Client: The target is a DUF503 domain-containing protein from Clostridiaceae bacterium.

Target sequence: MLILGIKVQIYFPYIHSLKDKRKEVRSLIDRLEKKFNLSVREVADQDQWQSFVLGISFTALKKSEAIEMREKLEQFIFDEVNGEILSFDWDLFSPEDY

Starting nanobody: EVQVVESGGGLVQPGGSLRLSCAASGFSSGFRVEAMAWYRQAPGNQHERVAIIDEGGVAMYRDSVKGRFTISRDNAKNTGYLQMNSLKSEDTAVYYCATILGDIDNPNNFSYYWGQGTQVTVSS

A model of the two together, with the target as the first chain:
């Protein structure tokens, strides 16, 4: 068993209020959760109106499933986000090895 | 003043290649280029993201250009590149570079700049 962890930082150049940011963030999180069986949260920049950081986790049975899910998520976020992706960081964790 | 200048567009036959450049300048050493993105817009369409590269060189692509286009950057020159191979008529558009500057001392302070665009035309 492996856990895929992803951290994505996104910048919204055209957003000028926290209300509008929260709408965009909620929309993206809802679409991710509806399309994929995974956990998504805003994990940083909650007070910033043009930037946010998403945390994503997924439980995989094997490495190939985790890599496939990471690639699908990367492409979905690239296609769907109304902003600029500043970073996309990921790692694989084995709970049995810790 | 911050300037973003695209170059390298032109007329090319289907299957041909072009290399676009994006040079960012006019900002102090307290800022760095956090990411560079290429967008394109054909007449009558909304602009679409083609590729993006982060400060560490990690690149993402639109599905329709994967395997044909390669984004890269030279951080010392604050310049990004889009190598476009196997060009198709549907790649015809004005290509824009978007540059995201980050304040090194205030990591949540970002600025966003566009160039004026460079025309790419794929026609026989």

Consultant: The structures and binding effects discussed here are all computed predictions, not measurements.

Client: Numbering sequentially along each chain, what does the binder substitution I100M do?

Consultant: Ile100, in CDR3, rests against the target's Tyr11, Glu84 and Leu86. Methionine is predicted to diminish binding greatly. No reliable bound arrangement emerges, so a poor fit for the longer, flexible chain is only a guess.

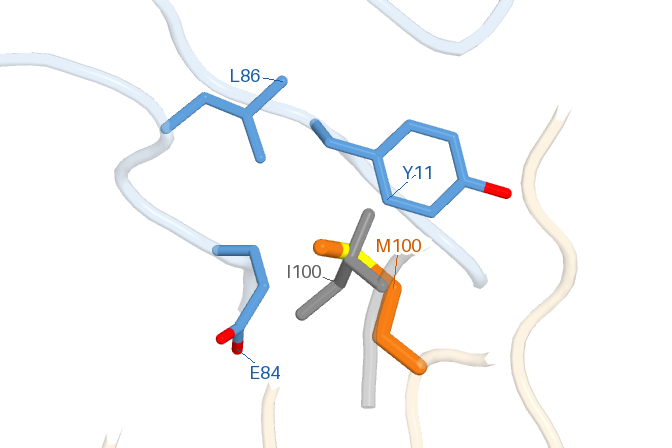
I100M beside target Tyr11, Glu84 and Leu86, with the old side chain gray, the new one orange and target residues blue. These views use one predicted model apiece and draw its polar contacts as dashes; a bond that most other predictions lack is treated as absent in the text.

Client: What about N108E, also in CDR3?

Consultant: Asn108 touches the target's Gln48. Predicted binding is weaker with glutamate. The variant cannot be placed with confidence, though repulsion from the target's nearby Asp45 is plausible.

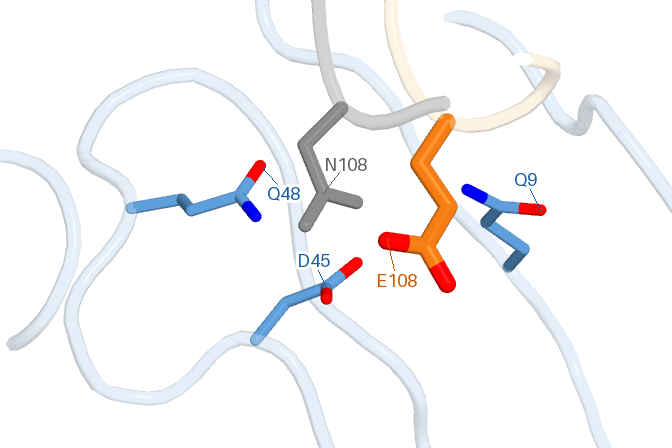
N108E with target Gln9, Asp45 and Gln48.

Client: And I100L?

Consultant: This again replaces the isoleucine lying against target Tyr11, Glu84 and Leu86, and it is expected to hurt badly. Its contacts are uncertain, but leucine branches farther from the backbone, so shape may matter. The starting design remains the running best.

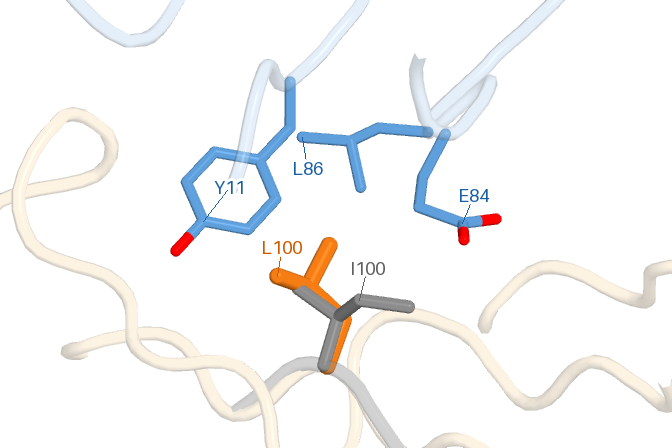
I100L laid onto the earlier design's pose, with target Tyr11, Glu84 and Leu86.

Client: How does D54P fare in CDR2?

Consultant: Asp54 only grazes the target's Leu86 and Ser87. Proline is predicted to boost binding and joins the running best. It settles against Leu86, while binder Arg49 gains a hydrogen bond to the target's Val81 backbone and binder Asn108 gains one to Asp45. An uncharged ring probably suits the greasy leucine better than a carboxylate does.

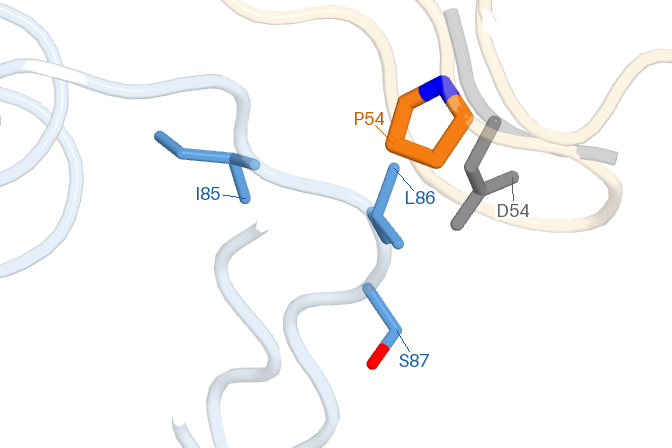
D54P with target Ile85, Leu86 and Ser87.

Client: What happens with Y61F, in the framework?

Consultant: Tyr61 hydrogen-bonds through its backbone to the target's Gln75. Predicted binding is essentially unchanged, so tyrosine stays. Phenylalanine makes the same bond, which needs no side-chain hydroxyl.

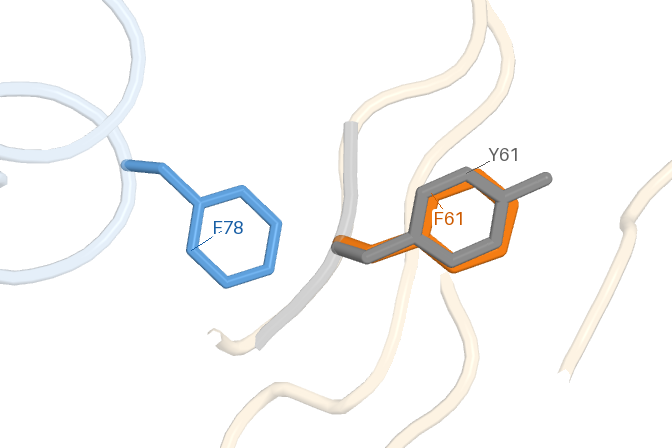
Y61F with target Phe78.

Client: And Y61L?

Consultant: Starting from the same tyrosine and its bond to target Gln75, leucine is expected neither to help nor to hurt, and is not kept. It merely brushes target Gln75 and Phe78. The backbone bond goes, as does one from binder Phe110 to target Tyr11, suggesting that neither is crucial.

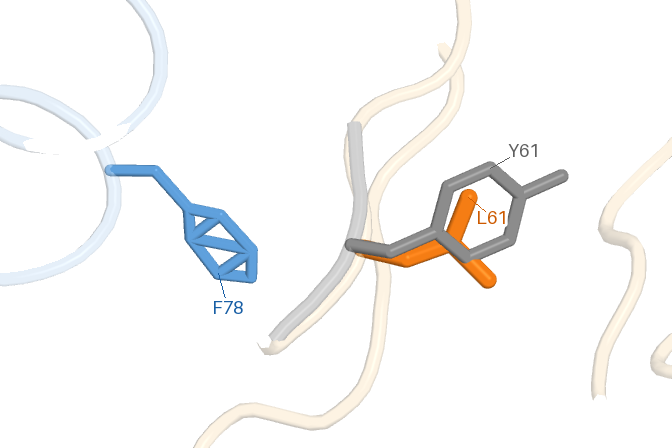
Y61L with target Phe78.

Client: What does I100L do with Pro54 in place?

Consultant: Ile100 still meets target Tyr11, Glu84 and Leu86. The variant is predicted to bind more weakly than the running best. Leucine retains only Tyr11, binder Tyr112 loses its own contact with that residue, and binder Asn108 switches its hydrogen bond from target Asp45 to Gln48. Leucine's shape apparently fills this spot poorly.

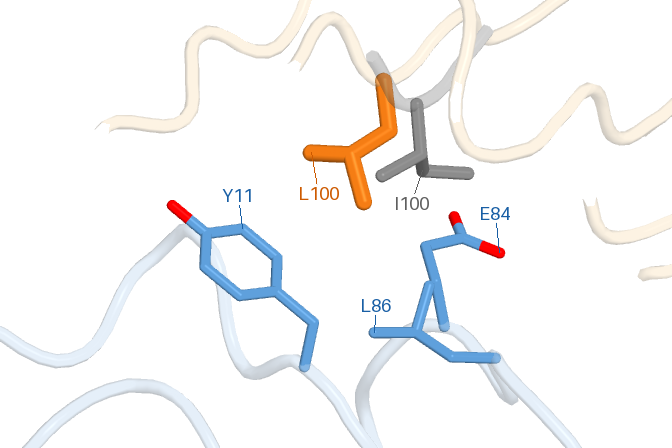
I100L with target Tyr11, Glu84 and Leu86.

Client: How about A35I, in CDR1?

Consultant: Ala35 sits just within reach of the target's Ile85 and Leu86. Isoleucine is expected to reduce affinity. It presses on Leu86, but binder Pro54 loses that contact, binder Met60 leaves target Phe88, and binder Asn108 loses its bond to Asp45. The added bulk may displace its neighbours.

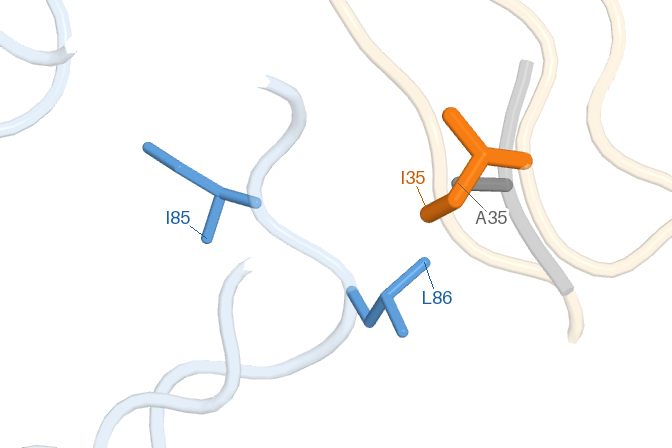
A35I with target Ile85 and Leu86.

Client: What comes of Y112F, in CDR3?

Consultant: Tyr112 lies against the target's Tyr11, Pro13, Tyr14 and Glu84, and hydrogen-bonds to that glutamate. Removing the hydroxyl is predicted to diminish binding. Phenylalanine gives up the bond and the Tyr14 contact, and binder Asn108 again lets go of target Asp45. Glu84 likely needs a polar partner here.

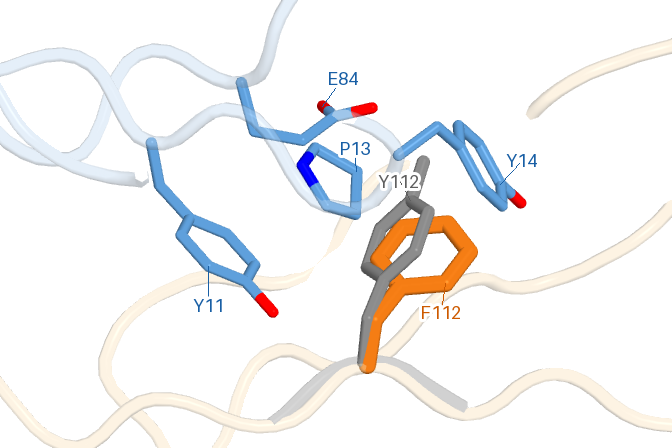
Y112F with target Tyr11, Pro13, Tyr14 and Glu84.

Client: And the round with N108V?

Consultant: In the running best, Asn108 hydrogen-bonds to target Asp45 and touches Gln48. Predicted affinity holds about level, so asparagine stays. Valine keeps the Gln48 contact without the bond, and binder Pro54 picks up target Ser87. The Asp45 bond seems dispensable.

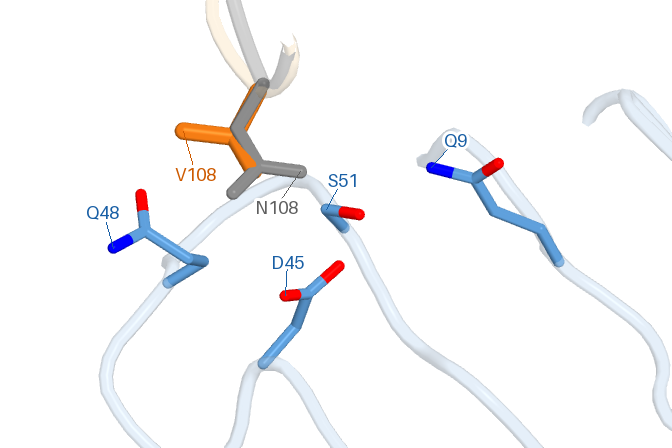
N108V with target Gln9, Asp45, Gln48 and Ser51.

Client: What does F110Y do in the same loop?

Consultant: Phe110 covers the target's Tyr11 and Leu86, with a backbone hydrogen bond to Tyr11. Tyrosine leaves predicted binding much the same and is not adopted. It covers both residues and bonds to target Gln9, a gain perhaps cancelled by the cost of pulling polar groups out of water.

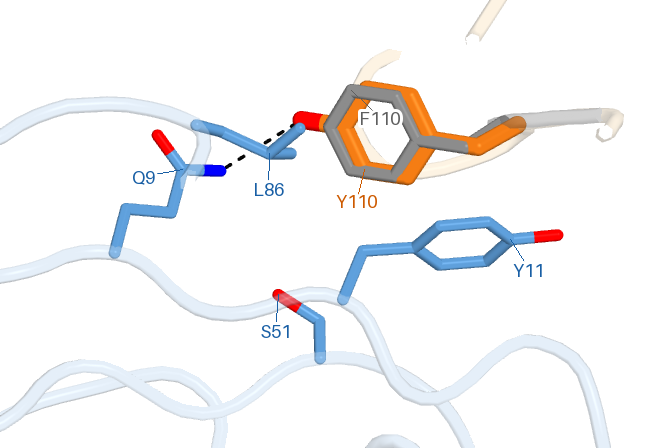
F110Y with target Gln9, Tyr11, Ser51 and Leu86.

Client: How does I100V fare?

Consultant: It trims one carbon from the isoleucine touching target Tyr11, Glu84 and Leu86. This is expected to enhance affinity, and Val100 joins Pro54 in the running best. All three contacts persist, while binder Phe110 loses its backbone bond to Tyr11, so the contacts do not explain the gain. Valine branches next to the backbone like isoleucine, unlike leucine or methionine, and may offer that shape with less crowding.

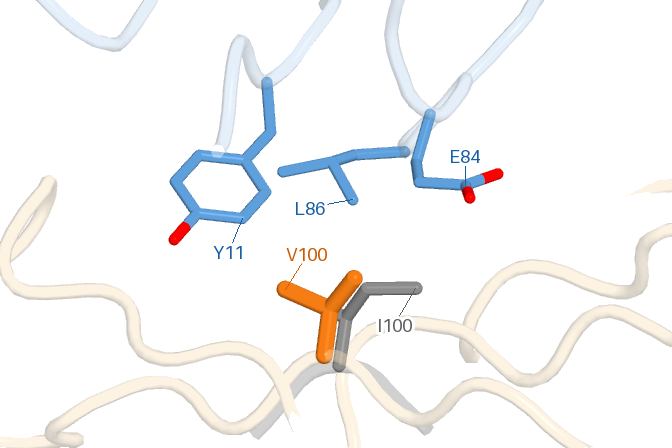
I100V with target Tyr11, Glu84 and Leu86.

Client: What about Y112R?

Consultant: Tyr112 spans target Tyr11, Pro13 and Tyr14 and bonds to Glu84. Arginine is predicted to bind about equally well and is not carried forward. It touches only Pro13 and Glu84, but forms a salt bridge with the latter, which may offset the lost ring contacts. Binder Phe110 regains its backbone bond to target Tyr11, while binder Asn108 loses Asp45.

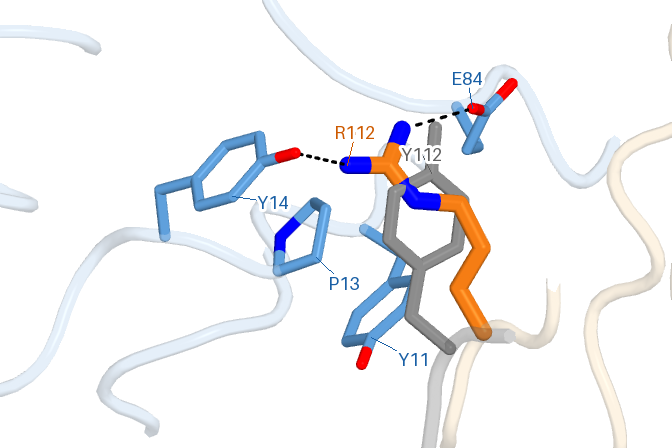
Y112R with target Tyr11, Pro13, Tyr14 and Glu84.

Client: And P54T?

Consultant: Pro54 now lies along the target's Leu86 and Ser87. Predicted binding is stronger with threonine, so the running best carries Thr54 and Val100. The contacts are the same and leave the reason open. Threonine may sit as compactly against this strand while freeing the loop from proline's backbone constraint.

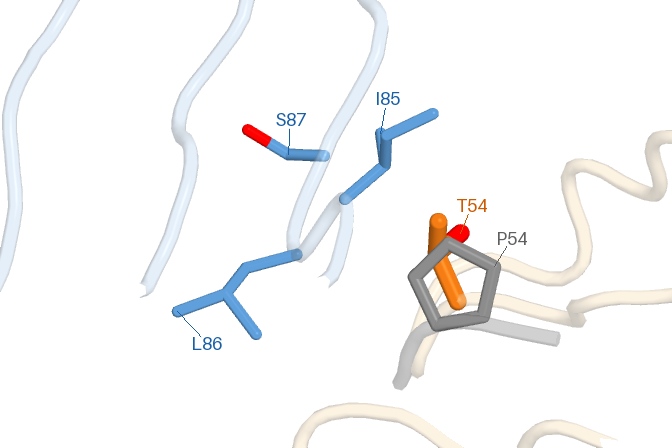
P54T with target Ile85, Leu86 and Ser87.

Client: What happens with Y112W?

Consultant: The tyrosine still contacts target Tyr11, Pro13, Tyr14 and Glu84. Tryptophan is expected to hurt. It keeps Tyr11, Pro13 and a hydrogen bond to Glu84 but loses Tyr14. Glu84 also loses its salt bridge to binder Arg49 and its contact with binder Ile52, so the larger ring probably disturbs the network around that glutamate.

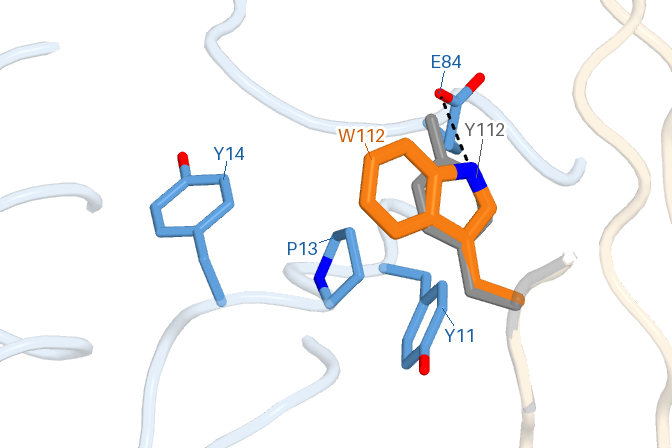
Y112W with target Tyr11, Pro13, Tyr14 and Glu84.

Client: How about S111Y, next door in CDR3?

Consultant: Ser111 hardly reaches the target's Tyr11. No real change in binding is predicted, and serine stays. Tyrosine makes equally scant contact, so its extra bulk presumably goes unused.

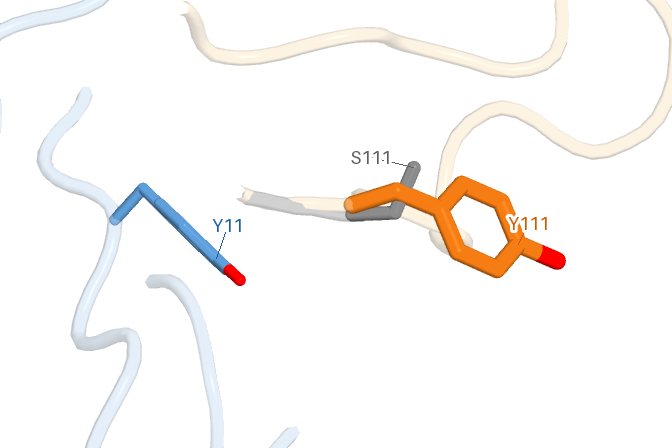
S111Y with target Tyr11.

Client: What does T54R do?

Consultant: Thr54 rests on target Leu86 and Ser87. With arginine, the design is predicted to bind far more weakly. Both contacts remain, although binder Arg62 comes away from target Phe78. That hardly explains so large a drop, but a long, charged chain may fit badly here and shift the binder.

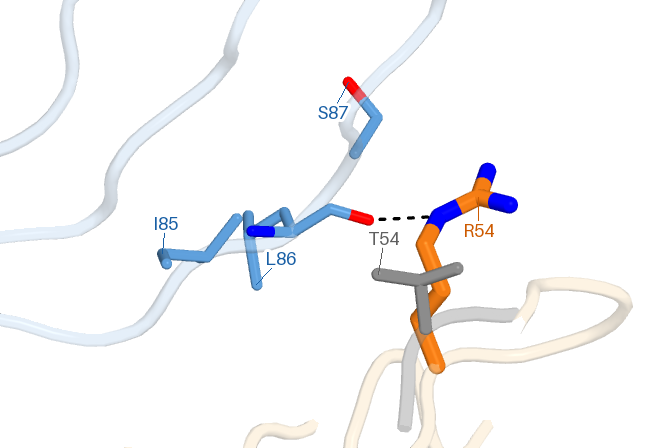
T54R with target Ile85, Leu86 and Ser87.

Client: And F110L?

Consultant: Phe110 now touches the target's Tyr11, Ser51 and Leu86. Predicted affinity is about the same, and the running best stands. Leucine drops Ser51 but holds the other two, suggesting that hydrophobic cover matters more than an aromatic ring.

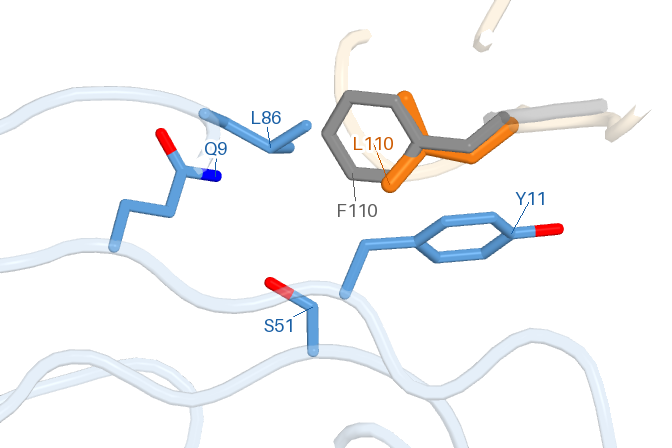
F110L with target Gln9, Tyr11, Ser51 and Leu86.

Client: Which design is best overall?

Consultant: The one carrying D54T/I100V, which is predicted to bind far more tightly than the start and has a confidently modelled interface.

Its sequence: EVQVVESGGGLVQPGGSLRLSCAASGFSSGFRVEAMAWYRQAPGNQHERVAIITEGGVAMYRDSVKGRFTISRDNAKNTGYLQMNSLKSEDTAVYYCATVLGDIDNPNNFSYYWGQGTQVTVSS

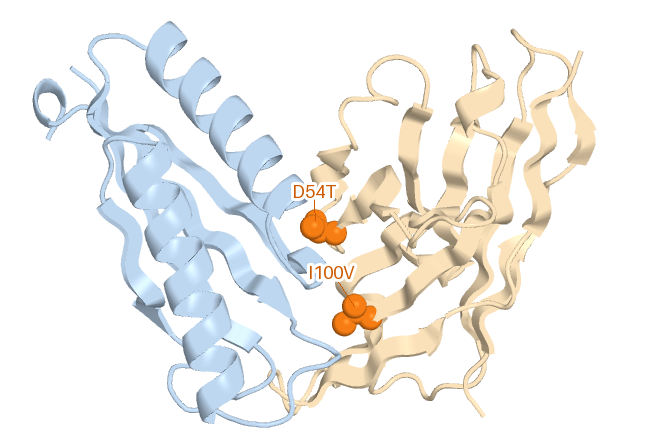
The whole final complex, with the target pale blue, the binder pale orange and the D54T/I100V side chains as orange spheres.

Client: So what does this target want from a binder?

Consultant: The predictions favor polar partners around the target's Glu84, supplied by binder Tyr39, Arg49 and Tyr112, and close-fitting hydrophobic cover over its Tyr11 and Leu86. Binder Ile52 and Met60 cover target Phe78 and Ile85, and binder Lys66 bonds to the helix at Gln75, though no round tests those three positions.

At binder position 100, they favor a small side chain branched next to the backbone, valine above isoleucine. At 54, they favor something compact and uncharged, threonine above proline. Position 112 does best with a partner for Glu84 that leaves its other contacts intact, either tyrosine or arginine. Positions 61, 110 and 111 tolerate the substitutions tried, and 108 accepts valine.

The predictions argue against leucine or methionine at 100, aspartate or arginine at 54, isoleucine's bulk at 35, glutamate at 108, and phenylalanine or tryptophan at 112.